The target is a DUF2493 domain-containing protein.

Target sequence: MSTTNVLSSVHQKSHQKDRKGMTMRVAIIGSRKYENRRRIQEFIHKLRERWGDELEIVSGGQKDGADGYAKKYALEFDLNYSEFPPSHYPYNQHCVLESFNYGKPYAVWHYHSRNKNLIEYSDVVVAFIPKGITSKGTNSALKEAKKNEKKYVIIN

Starting minibinder: MSDLELDIVVRALEGGAPVTIRITGADGDPPSITVEFDDPDDPESRRATDVLLDALDEYRRRRRQ

Predicted complex (target, then binder):
Amino acid sequence: MSTTNVLSSVHQKSHQKDRKGMTMRVAIIGSRKYENRRRIQEFIHKLRERWGDELEIVSGGQKDGADGYAKKYALEFDLNYSEFPPSHYPYNQHCVLESFNYGKPYAVWHYHSRNKNLIEYSDVVVAFIPKGITSKGTNSALKEAKKNEKKYVIIN
Amino acid sequence: MSDLELDIVVRALEGGAPVTIRITGADGDPPSITVEFDDPDDPESRRATDVLLDALDEYRRRRRQ
């Protein structure tokens, strides 16, 4: 009896994936200018009250705005959390800085690639955009959501 | 309009939540409806948030079937 064969067979079958797939992945995105911390805190808190361990918060990895608050409260409430920052692949896949120090700036397609991955991973998208503000980055992510038939809602 | 957005509108109307409905993308992009809560800091905003959460609950339940 080989332990390696048993281990490989169990991993390939993944028969427990149905229970793990019951997690609801909520992408919380929005404007970097979104300042209503309390609204995002309350929203995430109430989601946790309703769904418990079956909730996962997903963000785009921005430090400020809706993404930043989503990360802050997901971690503060000890929730499942994943983030999708842009990657500089193939140039600098480890660079996540606000500015480039390695000679190559972020290209528009790096952000589109991140949005595609984030949208495909998530089950539903909730976008926080201040009233009267145009957020080109958030709108671009929502166009990706619509293209992939991912449900989304925009709130202020 | 997605099923989620429709559920939010229906629940807001039935519950009397203070919402503004704005249609976006009708002329140039695929249409969608944005649900705006009038005053996020208002005490009634908690009821409005619960409307959204109730709609998300329903969407989650439907996806599991």
């Amino acid at each position: 009896m080989s332990t390696t064969n048993v281990l490989s067979s169990v991993h390939q079958k993944s028969h427990q994936k149905d229970r793990k797939g019951m997690t609801m992945r909520v992408a919380i995105i929005g404007s970097r200018k979104y300042e209503n911390r309390r609204r995002i805190q309350e929203f995430i808190h109430k989601l946790r009250e309703r769904w418990g361990d079956e909730l996962e918060i997903v963000s785009g990895g921005q430090k400020d705005g809706a993404d930043g608050y989503a990360k802050k409260y997901a971690l503060e409430f000890d929730l499942n959390y994943s983030e999708f920052p842009p990657s500089h692949y193939p140039y600098n896949q480890h660079c996540v800085l606000e500015s480039f120090n390695y000679g190559k700036p972020y290209a528009v397609w790096h952000y589109h690639s991140r949005n595609k991955n984030l949208i495909e991973y998530s089950d539903v998208v909730v976008a926080f955009i201040p009233k009267g503000i145009t957020s080109k980055g958030t709108n671009s992510a929502l166009k990706e959501a619509k293209k992939n038939e991912k449900k989304y809602v925009i709130i202020n | 309009m997605s099923d989620l957005e429709l559920d939010i509108v229906v629940r807001a109307l039935e519950g009397g939540a203070p919402v503004t409905i704005r249609i976006t993308g009708a002329d140039g992009d695929p249409p969608s409806i944005t649900v705006e809560f009038d005053d996020p800091d208002d005490p009634e905003s908690r009821r409005a948030t619960d409307v959204l959460l109730d709609a998300l609950d329903e969407y989650r339940r439907r996806r599991r079937q």

All structures and binding changes here are a computer model's predictions, not observations.

Does R46A+D54E+L56W weaken binding?

Prediction: Yes, greatly, and no reliable complex emerges. On the binder's second helix, Arg46 loses the charge that pairs with target Glu42, while Glu54 lengthens the acid facing target Arg50. Tryptophan may be too bulky for Leu56's place against target Phe43, Trp51 and Val124. The starting design remains the parent.

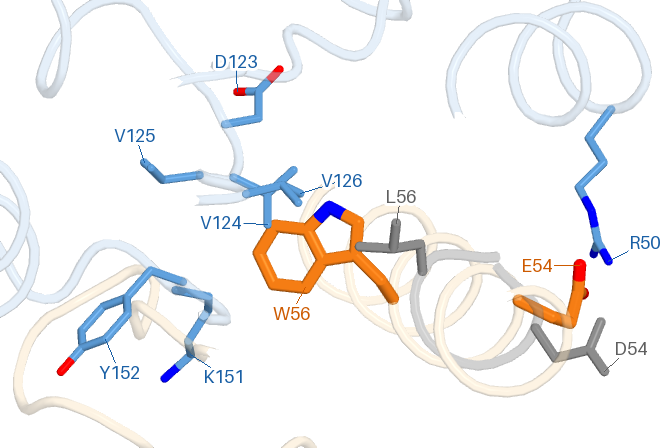
L56W and D54E on the parent's pose near target Arg50 and Val124, with old side chains gray, new ones orange and target residues blue. These views use one predicted model apiece and draw its polar contacts as dashes; the text counts only contacts that most of the models share.

Is it correct to say that T34P+L52A+R60M outperforms the parent?

Prediction: No, it falls far short, with no dependable pose. Proline may distort the binder's second strand where Thr34 touches target Ile154. Alanine shortens Leu52's reach toward target Phe43 and Ile155, and methionine cannot keep Arg60's salt bridge to target Glu54.

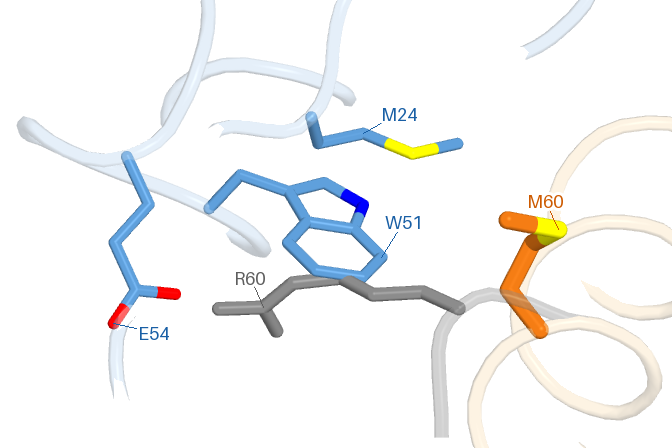
R60M beside target Met24, Trp51 and Glu54.

Is V35R+L52D+L53K a stronger binder?

Prediction: No, much weaker, and its placement is uncertain. Binder Val35 only grazes the target, but Leu52 and Leu53 both cover target Phe43. Burying charges on that oily surface is probably costly.

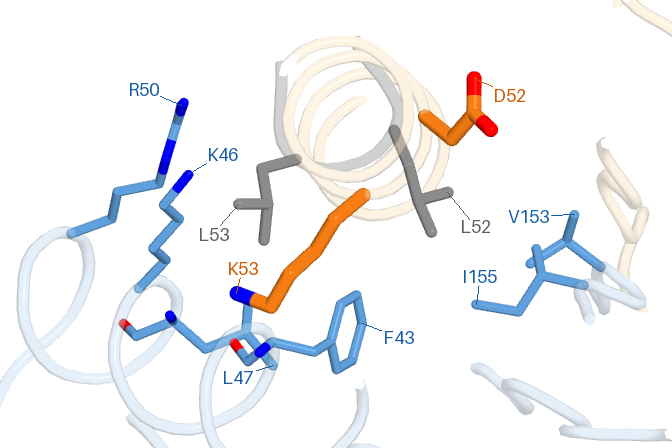
L53K and L52D on the parent's pose near target Phe43, Leu47 and Ile155.

Does P30D+D57Q+R60Y bind more tightly or more loosely than the parent?

Prediction: Far more loosely, without a credible pose. The swaps replace the loop proline against target Lys146 and neutralize binder Asp57 and Arg60, the partners of target Arg50 and Glu54. Their separate costs cannot be told apart.

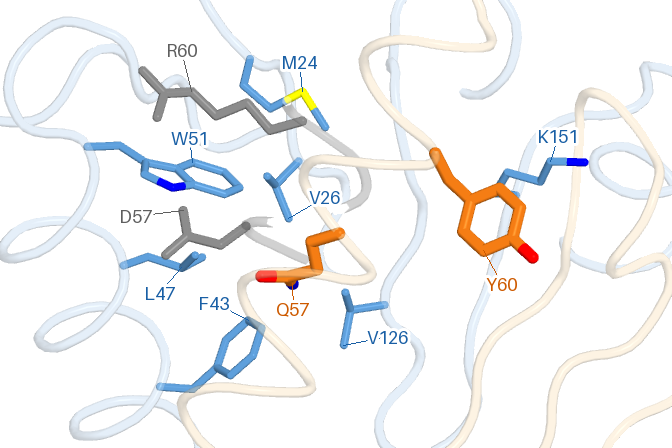
D57Q and R60Y on the parent's pose near target Met24, Leu47 and Trp51.

Does binding get worse or better with D29N+R46Q+R64L?

Prediction: Worse, most likely. Binder Asn29 loses a faint touch on target Lys143, while Gln46 and Leu64 give up salt bridges to target Glu42 and Glu54. Binder Asp57 also parts from target Arg50. A new backbone hydrogen bond to target Ile154 apparently does not compensate.

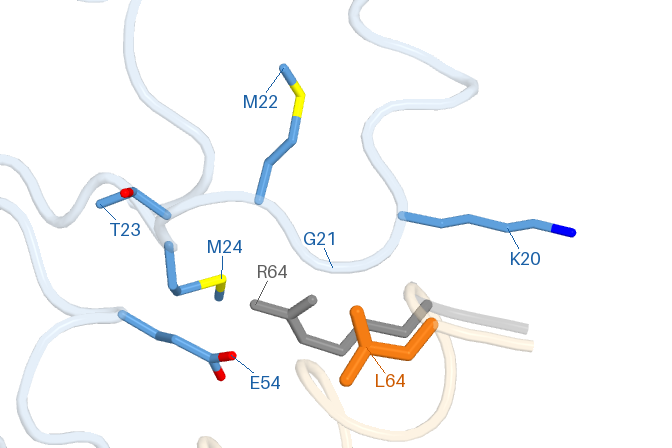
R64L near target Lys20, Gly21 and Glu54.

Would you expect I8M+R60H+R64L to loosen the binder's hold?

Prediction: Yes, sharply, leaving no settled pose. Flexible methionine replaces the first-helix isoleucine resting on target Val153. Both binder arginines that pair with target Glu54 also go, which may leave the second helix's end poorly anchored.

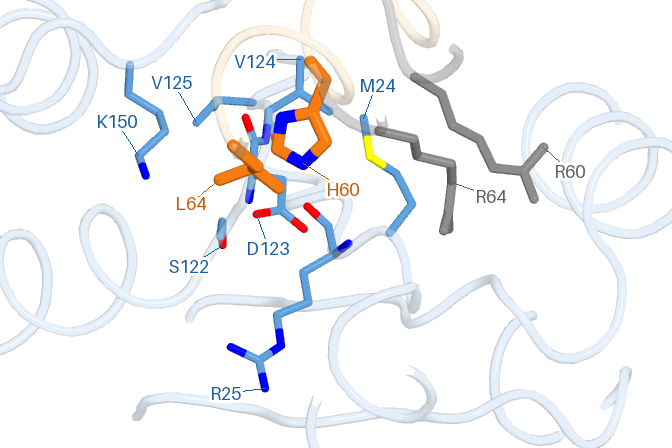
R60H and R64L on the parent's pose near target Met24 and Asp123.

Does P30Q+D38W+D54Y weaken binding?

Prediction: Yes, severely, and the docking becomes unreliable. Binder Pro30's ring no longer lies against target Lys146, and tryptophan adds bulk to a loop that merely brushes target Lys131. Tyrosine cannot reproduce binder Asp54's salt bridge with target Arg50, a plausible part of the cost.

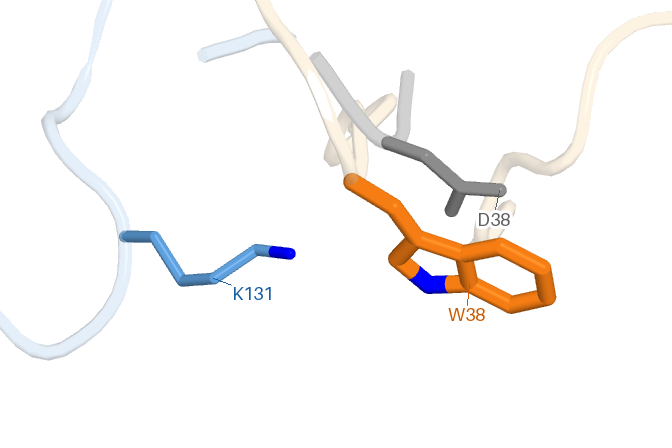
D38W on the parent's pose beside target Lys131.

Does E5D+L56I+R60D outperform the parent?

Prediction: No, it does far worse, with no trustworthy complex. Binder Glu5 hardly reaches target Tyr152, and position 56 stays hydrophobic. The likelier problem is binder Asp60, which would put a negative charge near target Met24, Trp51 and the acidic Glu54.

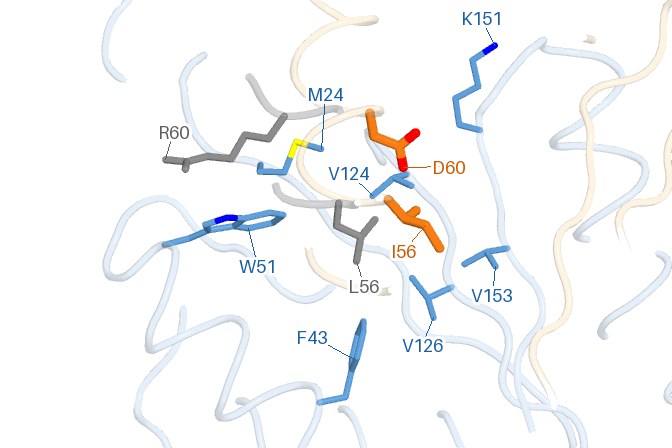
L56I and R60D on the parent's pose near target Met24, Phe43 and Trp51.

Is S32F+L52I+R60L a stronger binder?

Prediction: Yes, much stronger. On the binder's second strand, Ser32 only skims the target, whereas Phe32 nestles among target Asn139, Leu142, Lys143, Lys146, Tyr152 and Ile154. Binder Ile52 keeps leucine's contacts. Leu60 gives up the bridge to target Glu54 but holds Met24 and Trp51 and adds Val124, so that salt bridge looks dispensable.

Extra hydrophobic burial probably explains the gain, though no swap is tested alone. This variant becomes the parent.

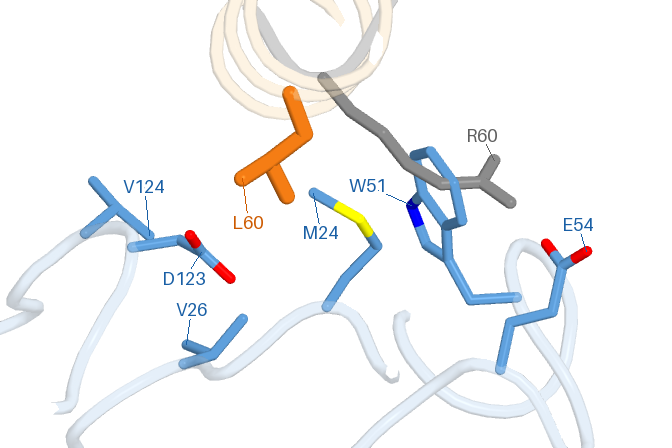
R60L among target Met24, Trp51, Glu54 and Val124.

Does E5L+L53V+L56N bind more tightly or more loosely than this parent?

Prediction: Much more loosely, with no convincing pose. Binder position 5 is peripheral, and Val53 is smaller but still oily. Asn56 is the main suspect, since a polar amide is a poor match for target Phe43 and Val124.

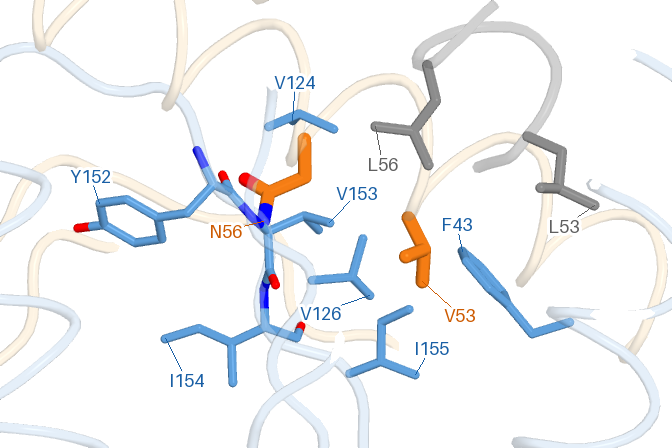
L53V and L56N on the parent's pose near target Phe43, Val124 and Val126.

Does binding get worse or better with P31D+F32A+L53N?

Prediction: Far worse. The binder adopts a different pose in which none of the swapped residues keeps a steady contact. Its Pro31 contributes little in the parent, so losing Phe32's ring and Leu53's hydrophobic cover of target Phe43 and Leu47 probably matters more.

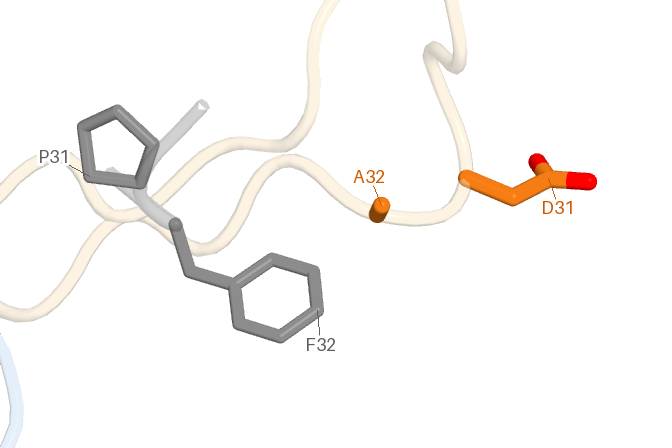
F32A and P31D, with the parent laid onto the variant's pose and no target residue near enough to draw.

Would you expect L4T+P40S+Y59R to loosen the hold?

Prediction: Yes, greatly, and the binder's position is unresolved. Its Leu4 makes only glancing contacts, but Pro40 rests on target Asn36 and Arg39. Binder Tyr59 lies against target Val124 and Lys151 and hydrogen-bonds to Asp123's backbone. Arginine there may be repelled by the lysine.

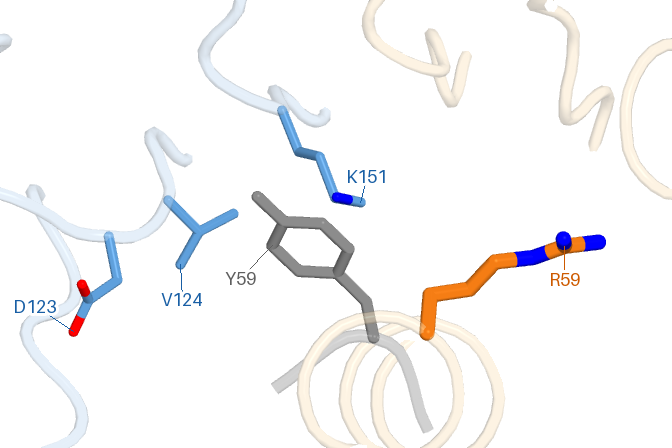
Y59R beside target Asp123, Val124 and Lys151.

Does R46E+Y59F+R64A weaken binding?

Prediction: Yes, by a wide margin. Binder Glu46 gains a salt bridge to target Lys46 but sits near the like-charged Glu42. Binder Phe59 keeps tyrosine's packing without its hydrogen bond, and Ala64 drops the bridge to target Glu54. Backbone bonds to target Arg39 also vanish, so the cost may be shared.

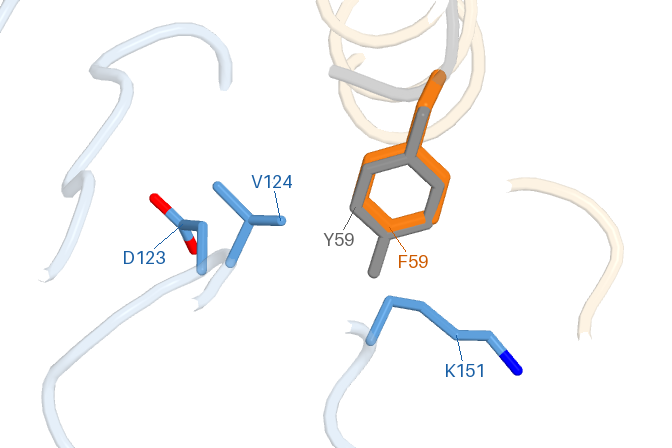
Y59F beside target Asp123, Val124 and Lys151.

Is it correct to say that V35I+L53V+L56I outperforms the parent?

Prediction: Correct, it is plainly better. Binder Ile35 keeps the strand's backbone hydrogen bond to target Ile154. Binder Val53 lets go of target Leu47, while Ile56 picks it up and reaches Val126, suggesting that these helix neighbors share the hydrophobic surface more effectively. Binder Asp29 also pairs with target Lys143.

L53V and L56I each appear in an earlier losing variant, so their companions seem to matter. This variant becomes the parent.

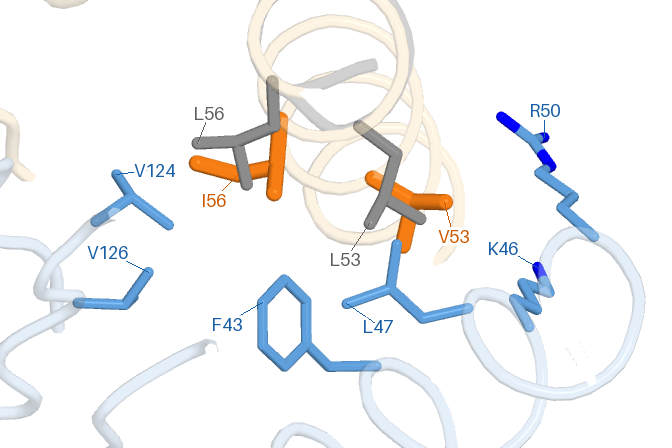
L53V and L56I against target Phe43, Leu47, Val124 and Val126.

Is F32E+S45Y+D57E a stronger binder?

Prediction: No, far weaker. Binder Glu32 bonds to target Lys146 and Tyr152 but abandons Leu142 and Ile154. Binder Tyr45 adds a hydrogen bond to target Arg38, and Glu57 keeps the bridge to target Arg50 while losing the hydrogen bond to Trp51. The new polar contacts seem a poor exchange for a buried ring.

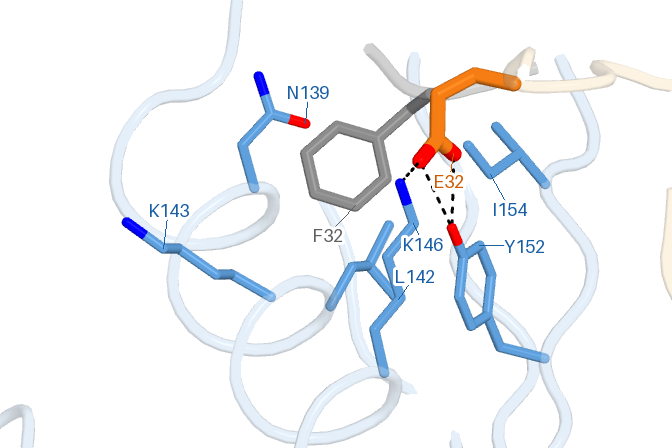
F32E among target Leu142, Lys146, Tyr152 and Ile154.

Does R22S+D57H+Y59R bind more tightly or more loosely than the parent?

Prediction: Far more loosely, with no clear docking arrangement. Binder Arg22, on the first strand, scarcely meets the target. Histidine removes the negative charge with which binder Asp57 holds target Arg50, and Arg59 again brings a positive charge toward target Lys151.

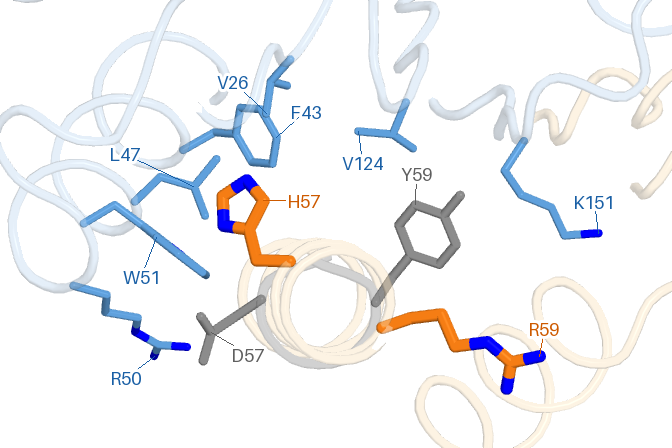
D57H and Y59R on the parent's pose near target Arg50, Trp51 and Lys151.

Does binding get worse or better with A48S+D54N+R64Q?

Prediction: Much worse. The pose shifts, and all the swapped residues lose steady contact. Binder Ala48 is marginal, but the neutral amides at 54 and 64 erase salt bridges to target Arg50 and Glu54. Those pairs may help keep the helix in register.

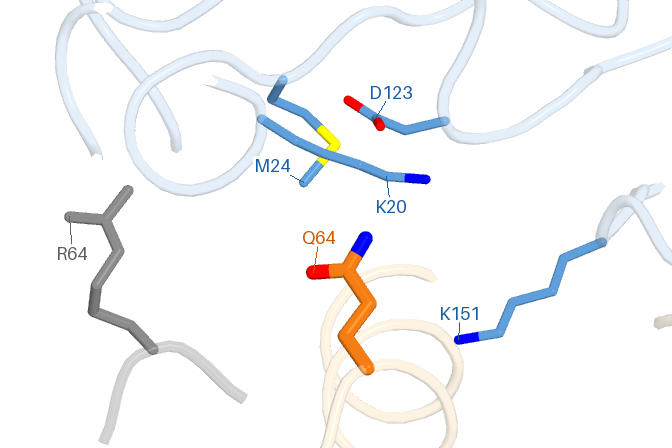
R64Q near target Met24 and Asp123, with the parent laid onto the variant's pose.

Would you expect I8L+I35L+D54F to loosen the hold?

Prediction: Yes, markedly, and no pose is dependable. The leucines reshape the binder beside target Val153 and Ile154, and Leu35 may suit a strand less well than isoleucine. Binder Phe54 removes the acid facing target Arg50, perhaps the larger loss.

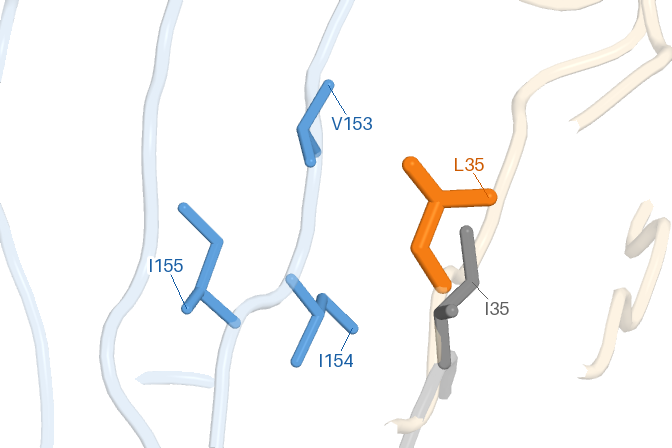
I35L beside target Val153, Ile154 and Ile155.

The best design carries S32F+V35I+L52I+L53V+L56I+R60L and is predicted to bind far better than the start.

Final sequence: MSDLELDIVVRALEGGAPVTIRITGADGDPPFITIEFDDPDDPESRRATDVIVDAIDEYLRRRRQ

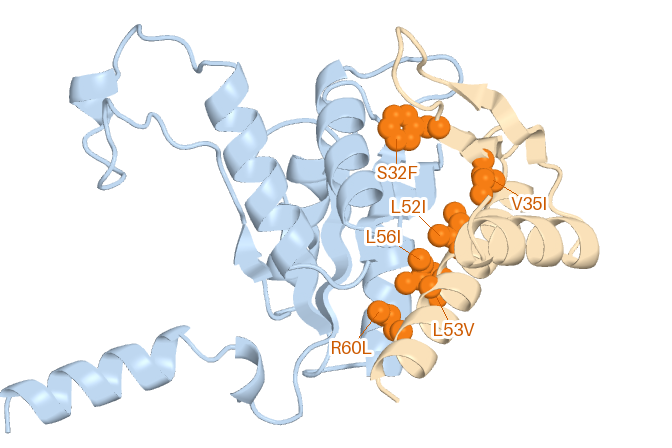
The final complex, with the target pale blue, the binder pale orange and side chains changed from the start as orange spheres.

The predictions favor an aromatic ring at binder position 32, tucked among target Leu142, Tyr152 and Ile154, and a strand whose backbone bonds to that isoleucine. Along the second helix, they favor aliphatic side chains at 52, 53, 56 and 60, covering target Phe43, Leu47, Val124, Met24 and Trp51.

Around that core, the favored design keeps binder Asp50 for target Lys46, Asp54 and Asp57 for target Arg50, Tyr59 against target Val124 and Lys151, and Arg64 for target Glu54. The predictions disfavor charged or polar residues in the hydrophobic core, tryptophan at 56, arginine at 59, and replacing Asp54, Asp57 or Arg64. Because every variant combines swaps, each preference remains an inference.